# Nanobody variants against the bacterial protein HicA

HicA is the toxin of the bacterial HicAB toxin-antitoxin system. The site considered here spans part of its β-sheet, an adjoining loop and one face of a helix, mixing charged side chains with hydrophobic ones.

The target sequence is: MNSKQKKTLVAVFKDPVSGTIEWAALENLLVAAGANVIEGNGSRVKFEKDGIIASFHLPHPNKEAKRYQVRDAREFLTQIGVEP

The starting binder, a nanobody (VHH), is: EVQLVESGGGLVQPGGSLTLSCAASGSGLIIDEMAWYRQAPGKKRELVAGINDGGNTKYMDSVKGRFTISRDNAKNSVYLQMNSLRAEDTAVYYCTAEVKRRLSSIYLRYWGQGTLVTVSS

Predicted starting complex, target first:
């Protein structure tokens, strides 16, 4: 995990939940944390580790992840044992 | 408790057909994708077909046109119609379901015990 991804990890765990995290940065963080990317059917993308799955609708056309997606990513990272 | 119960495996000649069935048991299940995986001896487990809660399907290339996945959401059940079976389809077939746990935004993948399909002349 590089320094940019570590900054993203810190940002994901901040309260109040951030609305400025780019989706690309969030996706890169989840992959760097050890998740496999699974293309879902339709507009969904999934991240899987150890049978734990986080499912997201792509935030297109916006670049930023929605706050609820940041919250979901935090929960997923916590469940797979990754915290700042 | 979530349990997956598979049925429909067996011995069949090449060119034959089988229907695999799998039902997820439990109360209040929120299920996204249901899928079939298979594993032949000495090989890695591989996705055969998947279907999400909206009916969108995906298939591995070698089974397209021969296998059809379908789902009955009222019964929390998934089916695999396997036609034109070949020796290379011989494997243990596993049902899976991705089930959401309570108020979490995350799912867990549950696995059935597997059902053996043998295609032999």
């Amino acid at each position: 995990m590089n320094s940019k991804q570590k900054k993203t990890l810190v940002a994901v765990f901040k309260d109040p939940v951030s609305g400025t995290i780019e989706w690309a940065a969030l996706e890169n963080l989840l992959v760097a944390a050890g998740a496999n990317v699974i293309e879902g059917n339709g507009s969904r993308v999934k991240f899987e580790k150890d049978g734990i799955i986080a499912s997201f609708h792509l935030p297109h056309p916006n670049k930023e992840a929605k706050r609820y997606q940041v919250r979901d990513a935090r929960e997923f990272l916590t469940q797979i044992g990754v915290e700042p | 408790e979530v349990q997956l119960v598979e049925s429909g495996g067996g011995l069949v000649q090449p060119g034959g057909s089988l229907t695999l069935s799998c039902a997820a048991s439990g109360s209040g299940l929120i299920i996204d994708e249901m899928a079939w995986y298979r594993q032949a001896p000495g090989k890695k487990r591989e996705l055969v077909a998947g279907i999400n809660d909206g009916g969108n399907t995906k298939y591995m290339d070698s089974v397209k046109g021969r296998f059809t996945i379908s789902r009955d959401n009222a019964k929390n059940s998934v089916y695999l119609q396997m036609n034109s079976l070949r020796a290379e389809d011989t494997a243990v077939y596993y049902c899976t379901a991705e089930v959401k746990r309570r108020l979490s935004s995350i799912y867990l993948r549950y696995w059935g015990q597997g059902t053996l399909v043998t295609v032999s002349s």

All structures and binding outcomes here are computed from modeled complexes, not measured. Residues are numbered sequentially along each chain, not by an antibody scheme.

At the start, the binder's CDR3 lies along a target strand, with backbone hydrogen bonds from Tyr107 and Arg109 to HicA's Ile53 and Gly51, respectively. Binder Ser105 and Ile106 meet the helix, while Asp32, Glu33 and Glu98 form salt bridges with target Lys46. CDR2 rests against target Asn41. Each design is made from, and compared with, the best so far, called the working design.

## 1. Y107W/R109N

Per the model, Y107W/R109N in CDR3 probably lowers affinity for the target. Both original residues bond to HicA through their backbones, and Arg109 also lies against target Ile53. The variant has no reliable pose, so the cost could come from the bulkier tryptophan, the shorter, uncharged asparagine, or both. Neither is kept.

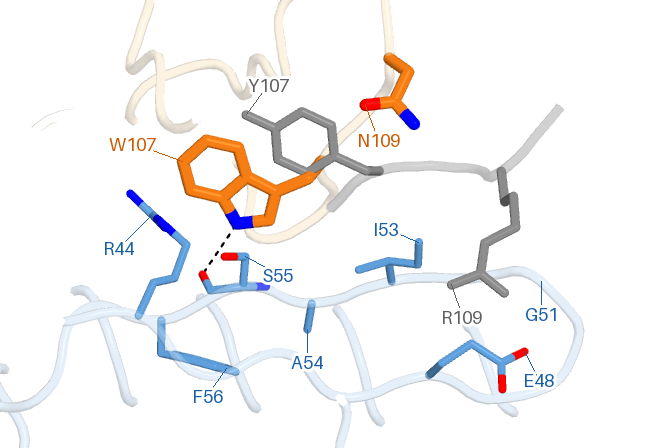
Y107W/R109N near target Glu48, Gly51 and Ile53, with old side chains in gray, new ones in orange and target residues in blue. Throughout, dashed lines are the polar contacts of just the one model drawn; some don't hold up in repeat predictions, and the text doesn't count them.

## 2. I51Y

With I51Y in CDR2, the predicted interaction is undermined. Binder Ile51 makes no steady contact with HicA, and the variant cannot be placed with confidence, so contacts do not explain the result. A large aromatic ring may disturb the nanobody's own packing. Isoleucine stays.

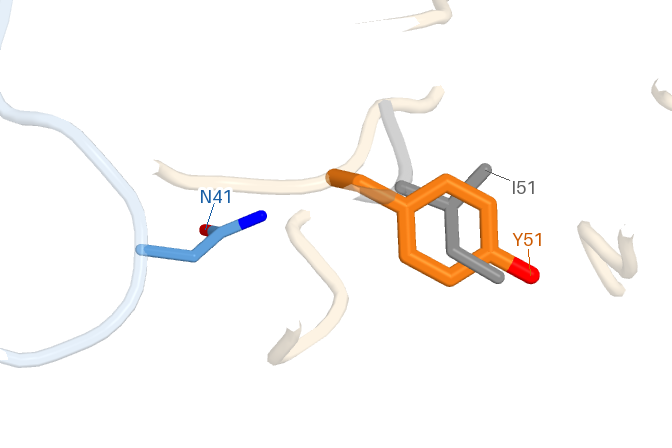
I51Y laid onto the earlier design's pose, with target Asn41.

## 3. G50Y

The G50Y variant, also altered in CDR2, is predicted to keep about the strength of the working design. Glycine has no consistent partner, whereas tyrosine rests against target Asn41 and hydrogen-bonds to it. Meanwhile, binder Ile106 loses contact with target Ala54. Gain and loss may cancel, and the replacement is not carried forward.

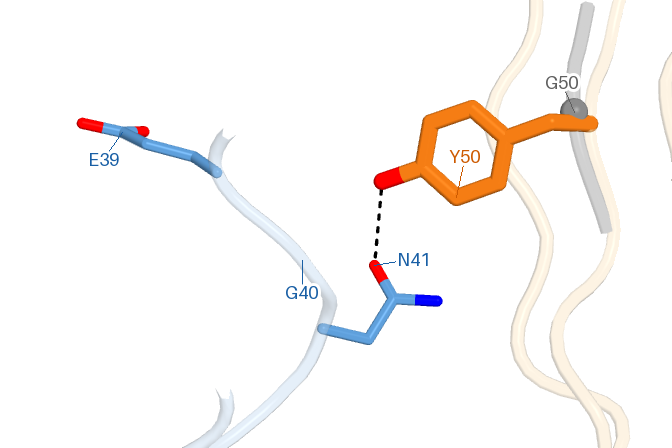
G50Y with target Glu39, Gly40 and Asn41.

## 4. E98Y

According to the prediction, E98Y in CDR3 makes the binder worse at holding the target. Glu98 pairs with target Lys46 and leans on target Ile53; with tyrosine, no dependable pose emerges. The ring could offer packing but has no negative charge for the lysine, a plausible reason for the loss. Glu98 remains.

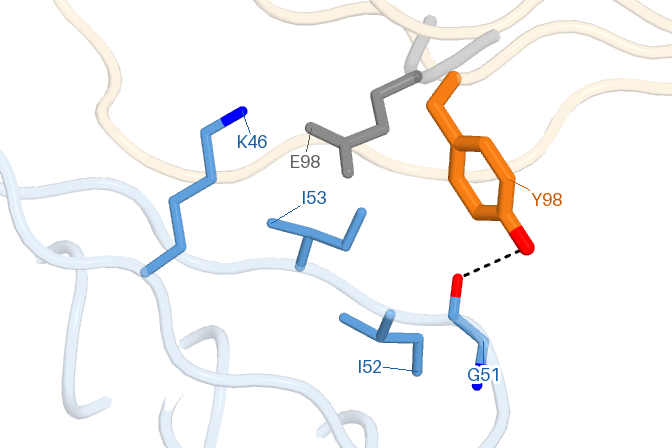
E98Y with target Lys46, Ile52 and Ile53.

## 5. E33D/R109H

E33D/R109H probably lowers affinity, according to the model. Aspartate shortens the CDR1 side chain that reaches target Lys46, while histidine gives up the length and most of the charge of the CDR3 arginine beside target Ile53. The new complex is too uncertain to read, and neither replacement can be blamed alone. Both are dropped.

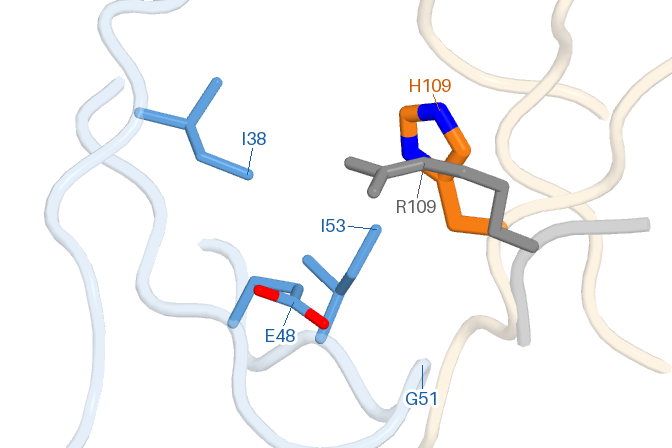
R109H with target Ile38, Glu48, Gly51 and Ile53.

## 6. E98K

E98K undermines the modeled interaction. It puts a positive charge where the binder had a salt bridge to target Lys46. Repulsion is a reasonable inference, though there is no trustworthy pose to show it. The working design is unchanged.

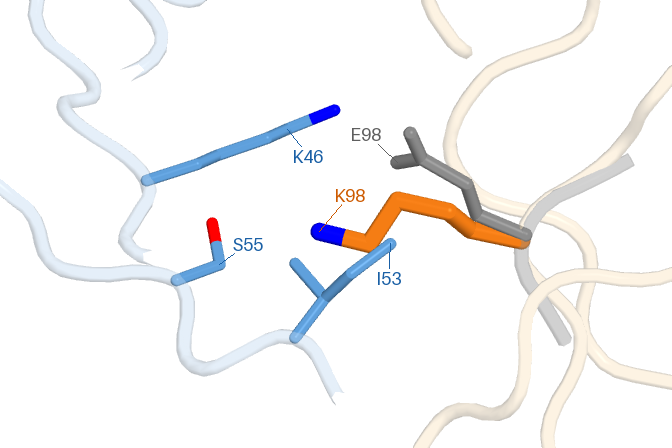
E98K overlaid on the earlier design's pose, with target Lys46, Ile53 and Ser55.

## 7. E33Q

The E33Q variant roughly matches the working design in predicted strength. The salt bridge from this CDR1 position to target Lys46 disappears, and the neutral glutamine only grazes the lysine. This charge seems dispensable, perhaps because binder Asp32 and Glu98 still pair with it. With nothing gained, Glu33 stays.

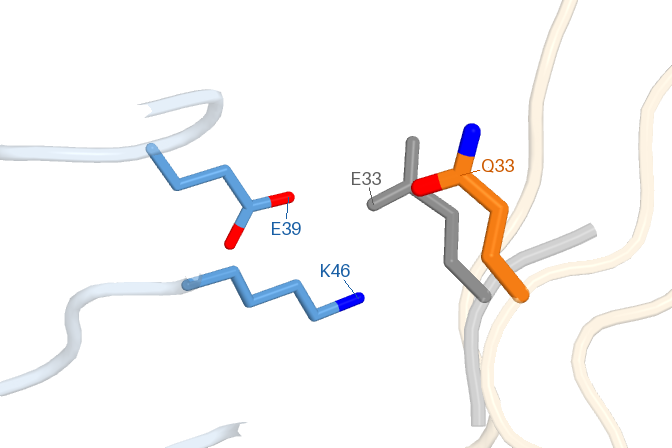
E33Q with target Glu39 and Lys46.

## 8. D32L/Y107Q

D32L/Y107Q is expected to leave the binder worse at holding HicA. Leucine removes a CDR1 charge that paired with target Lys46, whereas glutamine could in principle keep the CDR3 backbone bond to target Ile53. Chemistry casts suspicion on D32L, but the pose is unresolved and the effects are not separated. The pair is set aside.

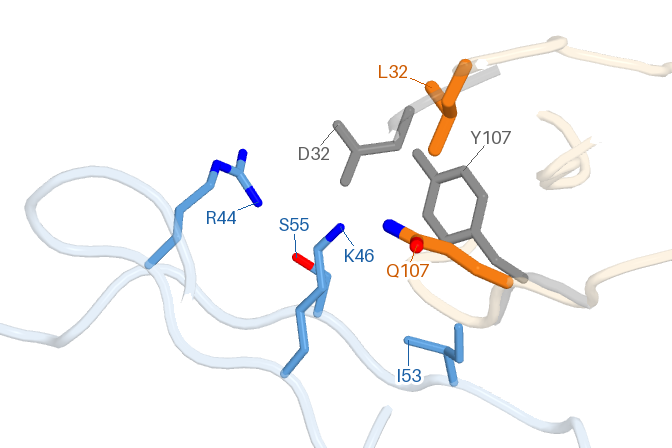
D32L/Y107Q with target Arg44, Lys46, Ile53 and Ser55.

## 9. E98L

Per the model, E98L probably reduces affinity. Leucine might cover target Ile53 as glutamate does, but it cannot form the salt bridge to target Lys46, and the variant finds no convincing placement. Aromatic, basic and aliphatic replacements all fare worse here, which suggests that the acid itself matters. Glu98 is retained.

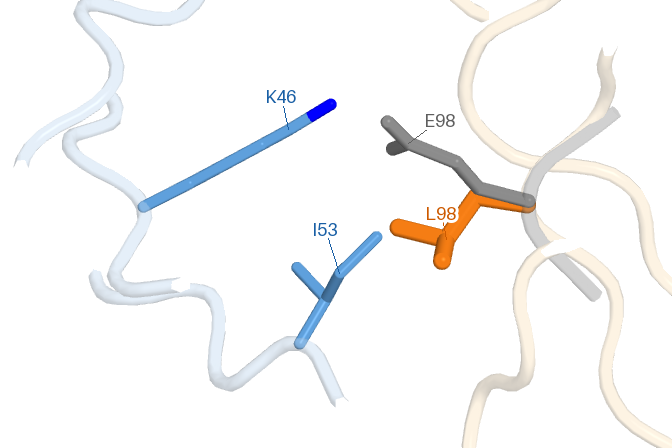
E98L superposed on the earlier design's pose, with target Lys46 and Ile53.

## 10. N56S

With N56S in CDR2, the computed interaction is reinforced. Asparagine simply sits against target Asn41; serine keeps that contact and adds a hydrogen bond involving the backbone. The smaller side chain may let the two surfaces settle together more easily. This variant becomes the working design.

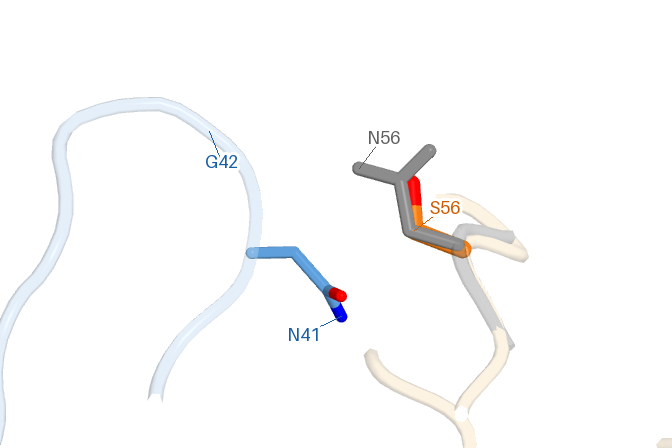
N56S with target Asn41 and Gly42.

## 11. R101N/I106E

The R101N/I106E variant loses a great deal of predicted strength against the working design. Before these CDR3 replacements, Arg101 hydrogen-bonds to target Gln79, and Ile106 nestles among target Ala54, Glu75 and Phe76. Afterward, no binding mode is well defined. Burying a carboxylate in that patch, next to another glutamate, would likely be costly, although R101N may contribute too. Neither is adopted.

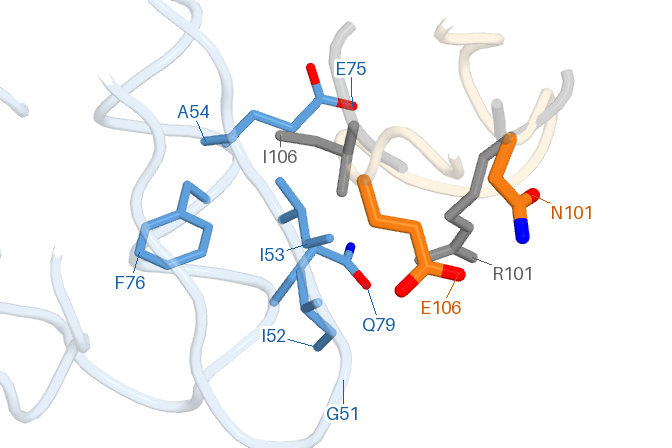
R101N/I106E with target Ala54, Glu75, Phe76 and Gln79.

## 12. R101Q

According to the prediction, R101Q makes the binder far better at holding the target. Glutamine preserves the hydrogen bond to target Gln79, and binder Ile106 now touches that residue as well. A shorter, neutral side chain may let CDR3 sit more snugly on the helix, though so modest a contact change only partly explains so large a gain. R101Q joins N56S in the working design.

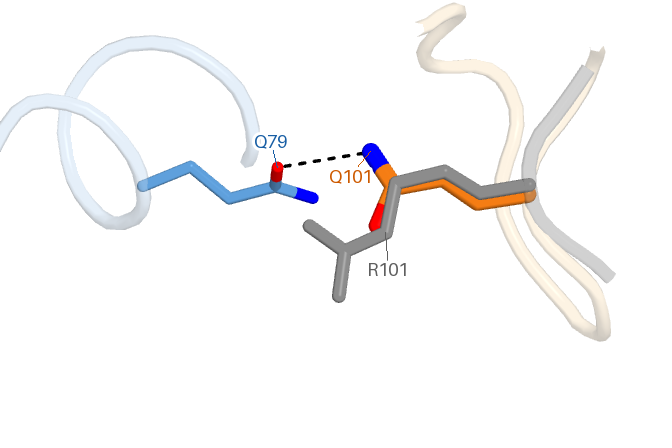
R101Q with target Gln79.

## 13. I106V

The model indicates that I106V probably lowers affinity sharply. Valine, one carbon smaller, still meets target Glu75, Phe76 and Gln79, but trades Ala54 for Ile52. Elsewhere, the working design's hydrogen bond from Ser105 to target Glu75 is lost, as is its salt bridge from Arg109 to target Glu48. An underfilled pocket may shift the loop as a whole. Valine is not kept.

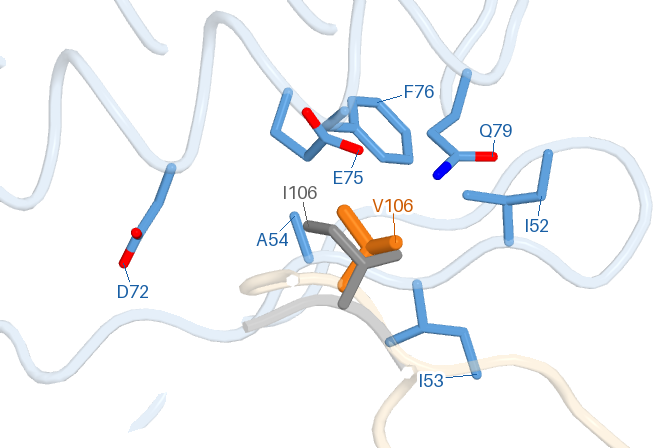
I106V with target Ile52, Ala54, Glu75, Phe76 and Gln79.

## 14. I106L/Y107Q

I106L/Y107Q reinforces the predicted interaction. Leucine keeps all of isoleucine's partners and also reaches target Ile52. Gln107 retains the backbone bond to target Ile53 and now packs against it, while binder Arg109 gains packing with target Gly51. Binder Glu33 loses its salt bridge to target Lys46, and Gln101 its hydrogen bond to target Gln79.

Closer packing along the strand plausibly outweighs those losses, but the credit belongs to the pair, and both enter the working design. That Y107Q is tolerated here adds to the suspicion of D32L in design 8, although the backgrounds differ.

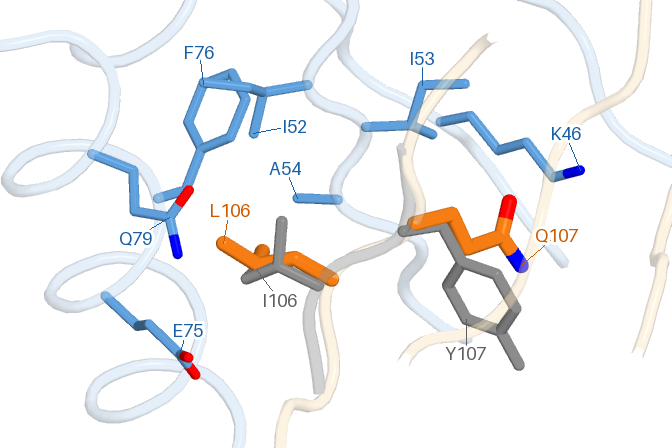
I106L/Y107Q with target Ile52, Ile53, Ala54 and Phe76.

## 15. S56N

The S56N variant, which restores the starting CDR2 residue, keeps about the same computed strength as the working design. Serine and asparagine alike now only brush target Asn41, so serine's earlier advantage seems to depend on the rest of the interface. A salt bridge from binder Asp32 to target Arg44 is lost without evident cost. Ser56 stays.

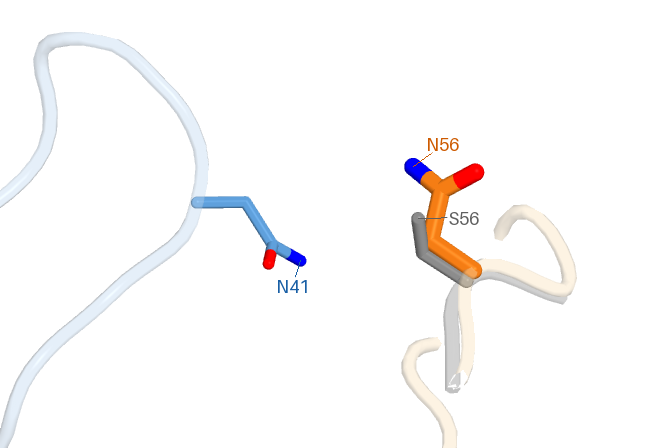
S56N with target Asn41.

## 16. R109S

R109S is predicted to make the binder far worse at holding HicA. Serine preserves the backbone bond to target Gly51 and the contacts with Gly51 and Ile53, but loses arginine's packing and salt bridge with target Glu48. Binder Glu33 regains its bridge to target Lys46, apparently to little avail. Binder Asp32 loses its bridge to target Arg44, but design 15 tolerates that, leaving the Glu48 interaction as the likelier cause. Arg109 is retained.

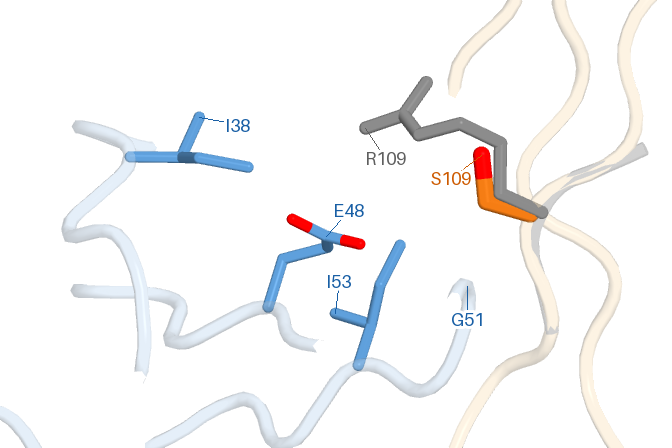
R109S with target Ile38, Glu48, Gly51 and Ile53.

## What HicA asks of a binder

The best of the series is design 14, which carries N56S/R101Q/I106L/Y107Q. It has a confidently modeled interface and is predicted to bind far better than the start.

Its sequence is: EVQLVESGGGLVQPGGSLTLSCAASGSGLIIDEMAWYRQAPGKKRELVAGINDGGSTKYMDSVKGRFTISRDNAKNSVYLQMNSLRAEDTAVYYCTAEVKQRLSSLQLRYWGQGTLVTVSS

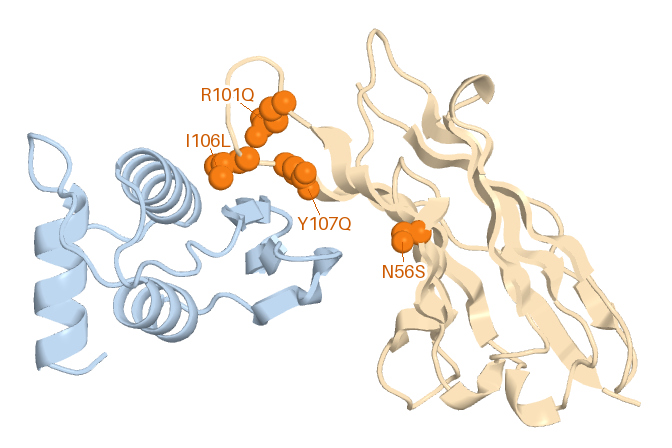
The whole final complex, with HicA in pale blue, the binder in pale orange and the N56S/R101Q/I106L/Y107Q side chains as orange spheres.

The predictions favor an interface carried mainly by CDR3. The backbones of binder residues 107 and 109 pair with target Ile53 and Gly51, Leu108 covers target Ile52, and Ser104 and Ser105 hydrogen-bond to acids on the target helix. Position 106 suits a hydrophobic side chain large enough to fill the space between strand and helix: isoleucine serves, and leucine together with Gln107 does better. At 101, glutamine is strongly preferred to arginine.

Around this core, the favored charges complement the target's: Glu98, and probably Asp32, facing HicA's Lys46, and a long, positive Arg109 reaching its Glu48. Binder positions 33, 50 and 56 appear more forgiving, at least toward glutamine, tyrosine and, in the final setting, asparagine, respectively. The predictions argue against removing the acid at 98, shortening Arg109, placing tyrosine at binder position 51, and making residue 106 smaller or, probably, acidic.